# Designing a minibinder against an anti-sigma factor antagonist

The target is an anti-sigma factor antagonist from Planosporangium, possibly one domain of it: MKLAYVVDRSNGETTIVLAGEVDETTNDQLRHVLFDAVSERPKRLTVDLRGLIFLDSGGIGTLVAVRRAAIERRCRFRVTRPQGQVLRVLTVAGVLTALTAADSAREAGGGIGAASGI

The starting design is a helical minibinder of 94 residues: SEIEEIIEELSDKIEELEDKVEGLEEEQREQMLSLFKFFKQFIINKAKFHEDSPDEYKEFLKIPVKNIKKIAKEEGVDDDEVYDIFDEMLDILD

Backbone model:
């Protein structure tokens, strides 16, 4: 199964809706799409996972790296609507709260940065 | 290496877990096997970042072990041997 996405740019904010699977064959595509979005410096980047049915460890690393890049550029970053396997692996990795928090700007000391190396 | 020994010991424990969950109801079994597959990938991926830091590697791996154990409890997995294996994994990581 492959990765599909839709990019919505409105009012200086970007929403990317993902569908399908993030694995070793699609993670480069995910990385390019999300880092390109961060490089445009939107006020907010939202990654909506409602259509994502599979996420592996590499894909979680991509989401964490993109969050860090967004924070460095003062871009608010948020992951929304993880479900099923995706929700569970984000929980297992210990990054769910940090990725889904409404205000990524506050997070230097909490959550994923201190423990994960992700 | 110590990292390679940890990977081997955890892989053996994951195989024991996979055997124990084969007898679960289909929904529980599929969920647990999916998490074990994810954790096997997680162990390998994180080894690359901790080649010279076995103690940090072990501390980092406690997070997914504890969280999978918690999910097993929430899903109603009722087999004491499963929880003994999780505890053995935490002992490996101490």
């Amino acid at each position: 199964m492959k990765l599909a996405y839709v990019v919505d740019r409105s009012n200086g904010e970007t929403t990317i809706v993902l569908a399908g699977e993030v694995d070793e064959t699609t993670n480069d595509q995910l990385r390019h799409v999300l880092f390109d979005a961060v490089s445009e410096r939107p006020k907010r980047l939202t990654v909506d996972l409602r259509g994502l049915i599979f996420l592996d460890s590499g894909g979680i690393g991509t989401l964490v790296a993109v969050r860090r890049a967004a924070i460095e550029r003062r871009c608010r970053f948020r992951v929304t609507r993880p479900q099923g396997q995706v929700l569970r692996v984000l929980t297992v990795a210990g990054v769910l709260t940090a990725l889904t928090a409404a205000d990524s700007a506050r997070e230097a000391g909490g959550g994923i940065g201190a423990a994960s190396g992700i | 290496s110590e990292i390679e020994e940890i990977i081997e010991e955890l892989s053996d424990k994951i195989e024991e877990l996979e055997d124990k969950v084969e007898g679960l109801e289909e929904e529980q079994r599929e969920q647990m096997l999916s998490l074990f597959k994810f954790f096997k990938q997680f162990i390998i991926n994180k080894a690359k970042f901790h080649e010279d830091s076995p103690d940090e590697y072990k501390e980092f791996l406690k997070i997914p072990v504890k969280n999978i154990k918690k999910i097993a409890k929430e899903e109603g997995v009722d087999d004491d041997e499963v929880y003994d294996i999780f505890d053995e994994m935490l002992d490996i990581l101490d």

The target site comprises the stretch L55 to I60, helical residues from Q85 to A93, and the loop residues G94, S116 and I118. The binder meets it with helices 2 and 3. All structures and outcomes here are model predictions, not experimental findings. Each variant is made from the best design so far and compared with it.

## 1. F42Y

Binder F42, in helix 2, only grazes target S57 and A93. What does adding a hydroxyl do?

Result: The variant is a better predicted binder and becomes the best design so far. Y42 settles against target A93, binder Q41 hydrogen-bonds to the target's S57 backbone, and binder F60 reaches target G117. Tyrosine may suit a partly exposed spot better than phenylalanine.

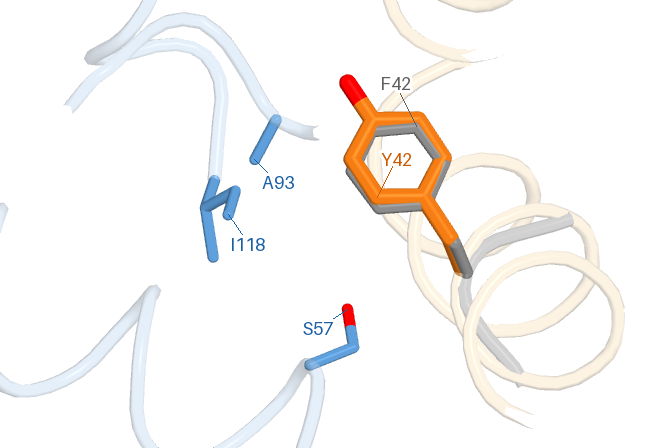
F42Y beside target S57, A93 and I118, with the old side chain gray, the new one orange and target residues blue. The close-ups each come from a single predicted structure, whose polar contacts are dashed; a bond that most other predictions lack is treated as absent in the text.

## 2. N45D and F86L

Binder N45, in helix 2, rests against target S57, while F86, in helix 4, makes no lasting contact. How do aspartate and leucine compare?

Result: The modelled interaction gets stronger, and both mutations are kept. D45 hydrogen-bonds to target S57, and L86 stays off the interface. Binder F60 and I71 gain contact with target I118 and T91 respectively, while Q41 releases target D56 and S57. A carboxylate is a good partner for serine, though either mutation could contribute.

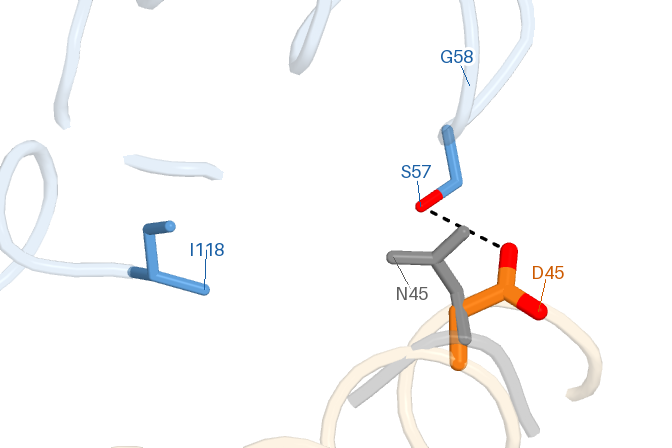
N45D with target S57, G58 and I118.

## 3. L35F

Binder L35, in helix 2, lies against target R88 and V92. What happens with an aromatic ring here?

Result: A large predicted loss follows. F35 keeps those partners, but binder F38, Y42 and I71 lose target D56, A93 and T91, respectively. The bulkier ring probably nudges the surfaces out of register.

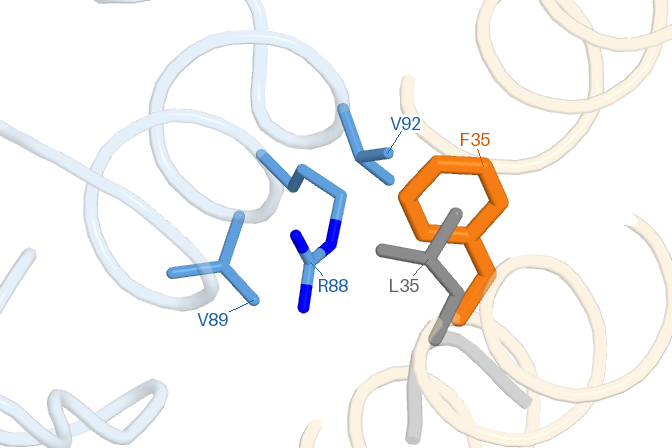
L35F with target R88, V89 and V92.

## 4. K46I

Binder K46, in helix 2, leans on target I118. How does isoleucine fare opposite another isoleucine?

Result: The variant is far less likely to bind, by the model, which cannot place it reliably. Lysine's flexible reach or positive charge may matter more here than hydrophobicity.

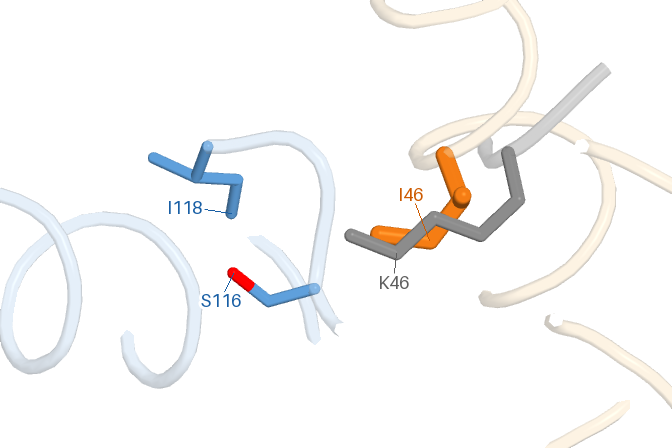
K46I with target S116 and I118.

## 5. F38K and I63L

Binder F38, in helix 2, covers target D56, S57, I60, V89 and V92. I63, in helix 3, just brushes target V92 and G94. What follows from changing both?

Result: This is a much poorer predicted binder, with no dependable docking position. Putting a charge into a largely nonpolar patch is the likely cause, although I63L is not tested alone.

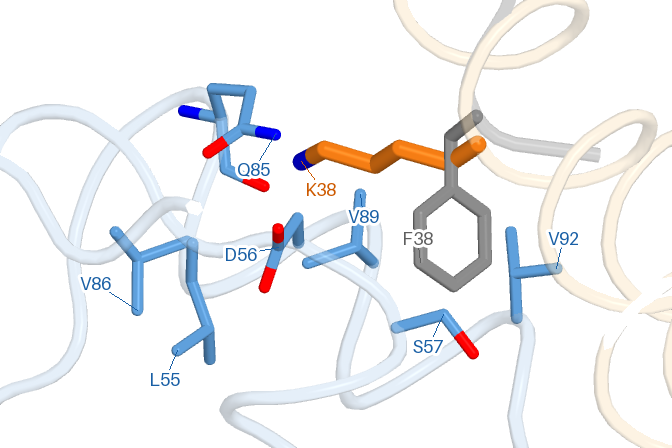
F38K, with the variant laid onto the earlier design's pose, near target D56, S57, V89 and V92.

## 6. N67T

Binder N67, in helix 3, touches target T91 and V92 and hydrogen-bonds to their backbone. How does another polar residue behave?

Result: The mutation is predicted to weaken binding greatly. T67 touches both residues without the hydrogen bonds. Binder P64 loses target V92 and I71 loses target T91, though F60 gains target G117. Threonine is probably too short to replace the amide.

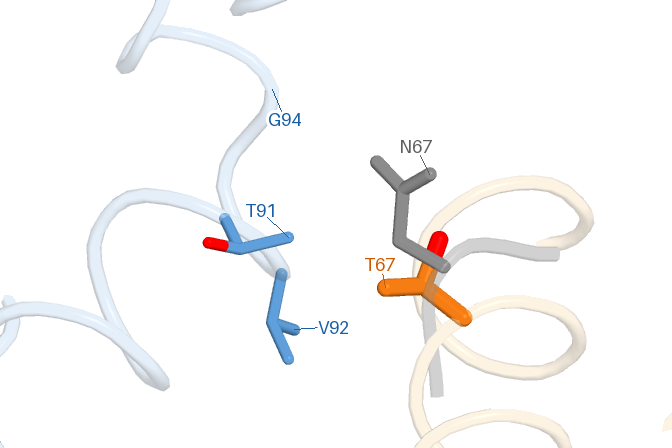
N67T with target T91, V92 and G94.

## 7. H50F and P64A

Binder H50 sits in a loop without regular target contact, and P64, in helix 3, meets target V92. What do these two mutations bring?

Result: The modelled interaction gets weaker. F50 finds target A115 and A64 retains target V92, but binder F60 leaves target I118. The target's tail may be shifting, and neither mutation can be singled out.

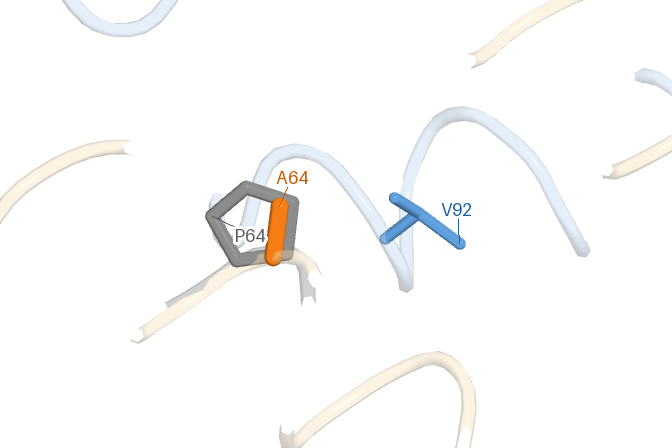
P64A with target V92.

## 8. F38Y, Y42R and K46A

Along helix 2, binder F38 covers the patch around target V89, Y42 meets target A93, and K46 meets target I118. What if all three change?

Result: Predicted binding falls sharply, and the model finds no convincing arrangement. A buried hydroxyl, a lost ring or a shortened side chain could each be responsible.

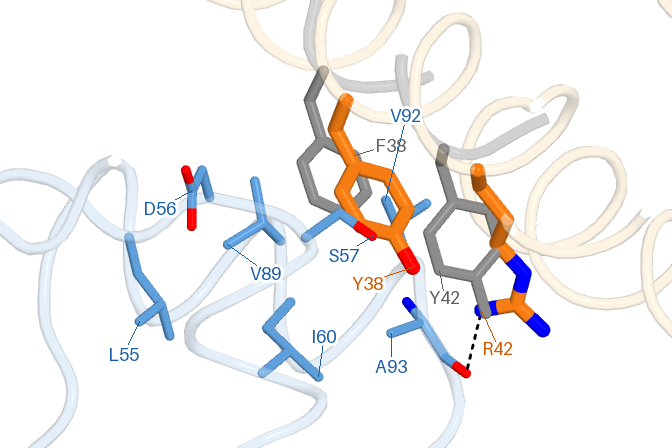
F38Y and Y42R near target D56, S57, I60, V89, V92 and A93.

## 9. Q31N and P64A

Binder Q31, in helix 2, rests on target R88, and P64 on target V92. What is the effect of shrinking both?

Result: Predicted binding is essentially unchanged, so neither mutation is adopted. N31 adds a hydrogen bond to target R88, and A64 holds its contact. Binder K46 loses target I118, and N67 loses its bond to the target's V92 backbone, so gain and loss may cancel.

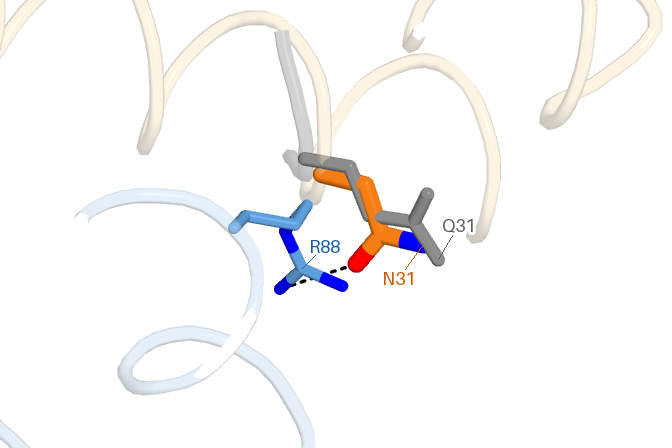
Q31N with target R88.

## 10. F49K and I71V

Binder F49, in helix 2, has no persistent target contact, while I71, in helix 3, lies against target R88 and T91. Where do lysine and valine lead?

Result: The variant is a poorer predicted binder. K49 only skims target I118, and V71 only skims target V92. Binder Y42 trades target A93 for a hydrogen bond to the G117 backbone, while Q41 and F60 pick up target S57 and G117. The interface seems to rearrange, and either mutation could be the cause.

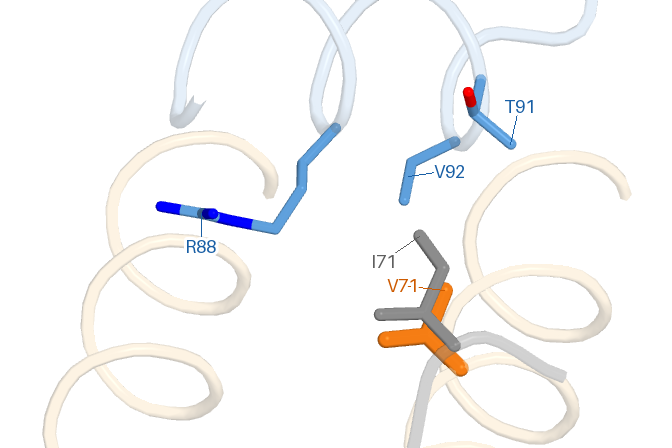
I71V with target R88, T91 and V92.

## 11. K46E

Binder K46 lies alongside target I118. What does reversing its charge do?

Result: Binding is predicted to weaken. E46 touches target A115 instead, and binder F60 also loses I118. Since I118 ends the modelled chain, its terminal carboxylate may prefer a positive neighbor.

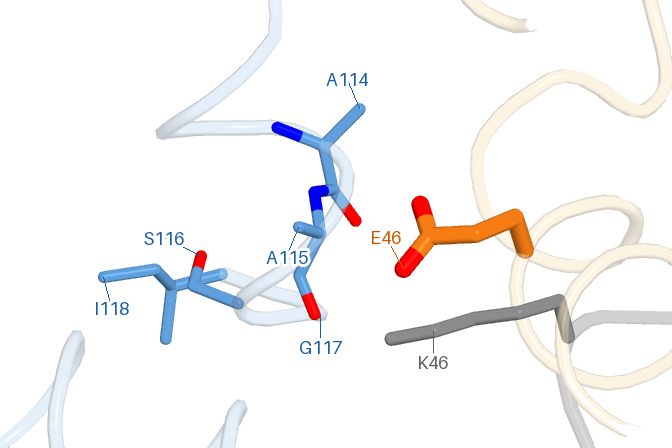
K46E with target residues A114 through I118.

## 12. K46I and I68L

Binder K46 contacts target I118, and I68, in helix 3, contacts target V92. How do these mutations act together?

Result: The predicted loss is large. Both positions keep their partners, and binder E75 forms a salt bridge with target R88, but binder Q31 and I71 lose target R88 and T91. K46I alone is already costly, so this says little about I68L.

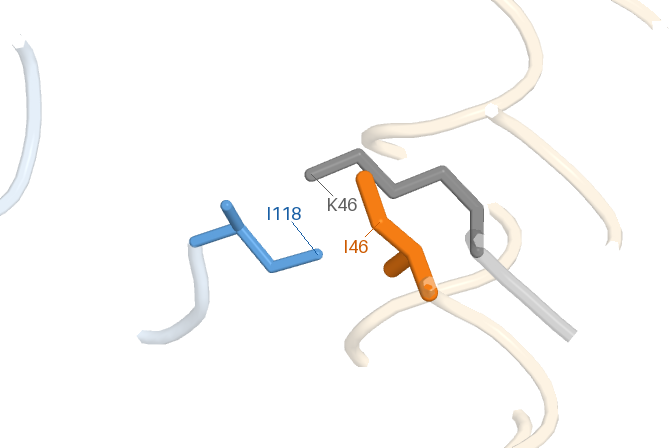
K46I with target I118.

## 13. E25P, H50F and I71V

Binder loop residues E25 and H50 make no stable target contact, whereas I71 meets target R88 and T91. What does this combination do?

Result: The variant is more likely to bind, by the model, and all three mutations are carried forward. V71 keeps both partners, while P25 and F50 stay clear of the target. Proline may stiffen its loop, but the contacts do not explain the gain. H50F and I71V each appear in an earlier losing pair, so context may matter.

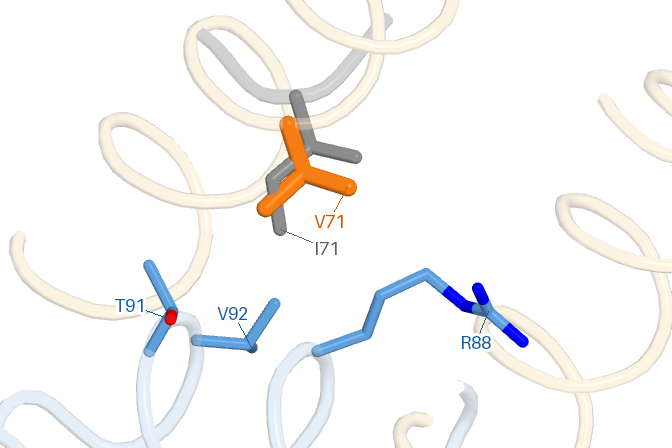
I71V with target R88, T91 and V92.

## 14. E59K

Binder E59, in helix 3, has no sustained contact with the target. Does its charge matter?

Result: The prediction stays about level, and the mutation is not kept. K59 also remains off the interface, which probably explains the indifference.

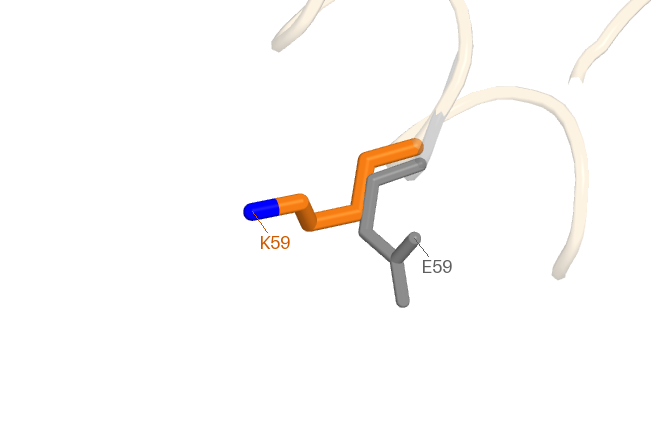
E59K, with no target residue close enough to be drawn.

## 15. F60L

Binder F60, in helix 3, sits against target I118. How does a smaller hydrophobic side chain compare?

Result: The modelled interaction gets much weaker. L60 meets target A114 instead. Binder Y42 loses target A93 and V71 loses target R88 and T91, although F38 gains target V92. The ring may steady both the target's tail and the binder's own helices.

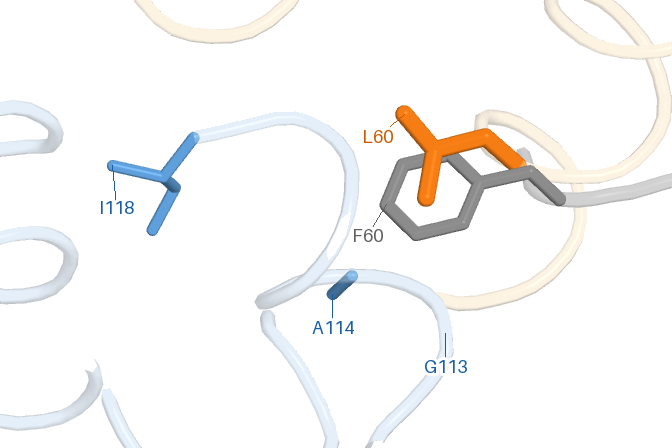
F60L with target G113, A114 and I118.

## 16. D45L

Binder D45 touches and hydrogen-bonds to target S57. What happens with a nonpolar residue of similar shape?

Result: This variant is a far poorer predicted binder. L45 touches target S57 but cannot hydrogen-bond through its side chain, and binder F60 loses target I118. The serine evidently favors a polar partner.

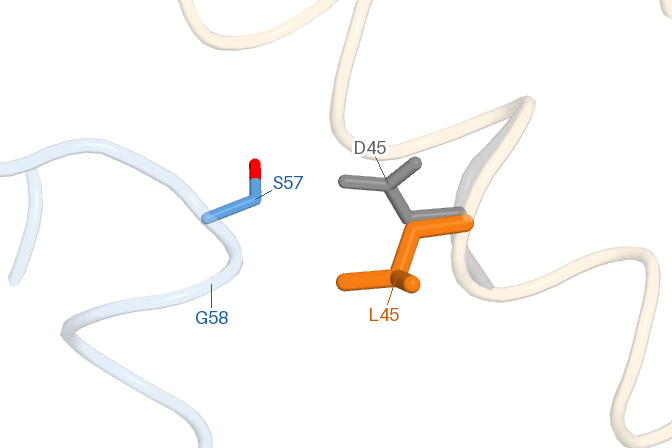
D45L with target S57 and G58.

## 17. D45E, V71I and E75Q

Binder D45 bonds to target S57. In helix 3, V71 meets target R88 and T91, and E75 grazes R88. How does the design respond to three conservative mutations?

Result: There is a predicted loss, and none is kept. E45 preserves the hydrogen bond but loses the close packing. I71 retains only target T91, Q75 still grazes target R88, and binder F38 gains target V92. Glutamate may be too long, but its effect is not isolated.

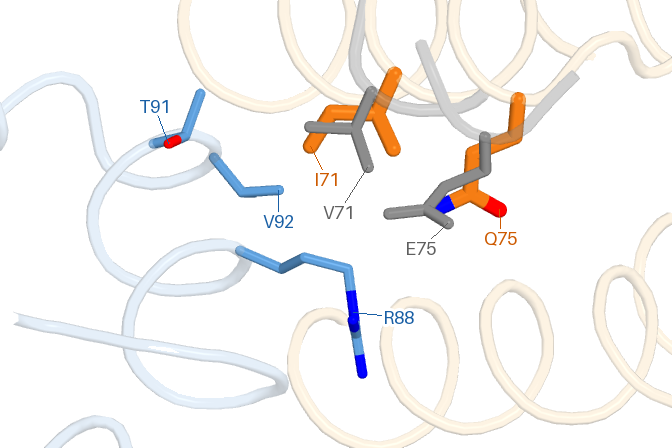
V71I and E75Q with target R88, T91 and V92.

## What this target wants from a binder

The best design overall is variant 13, carrying E25P, F42Y, N45D, H50F, I71V and F86L. It is a far better predicted binder than the start, with a confidently modelled interface.

Its sequence is: SEIEEIIEELSDKIEELEDKVEGLPEEQREQMLSLFKFFKQYIIDKAKFFEDSPDEYKEFLKIPVKNIKKVAKEEGVDDDEVYDILDEMLDILD

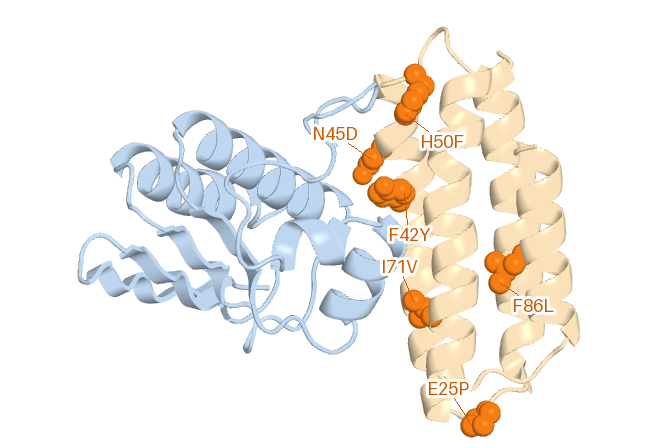
The final complex, with the target pale blue, the binder pale orange and side chains that differ from the start as orange spheres.

The predictions favor a closely fitted nonpolar center. Binder F38 covers target D56, S57, I60 and V89, and Y42 meets target A93. Binder L35, P64 and I68 surround target V92, while Q31, L35 and V71 lie along target R88.

They also favor precise polar partners: a short acceptor, binder D45, for target S57, and an amide, binder N67, for the backbone of target T91 and V92. At the target's tail, binder F49, F60 and the long, positive K46 gather around I118.

The predictions argue against extra bulk at binder position 35, a nonpolar residue at 45, isoleucine or glutamate at 46, leucine at 60 and threonine at 67. Charge at 38 also looks unfavorable, though it is tested only alongside another mutation. A new hydrogen bond or salt bridge does not guarantee a predicted gain when neighboring contacts slip.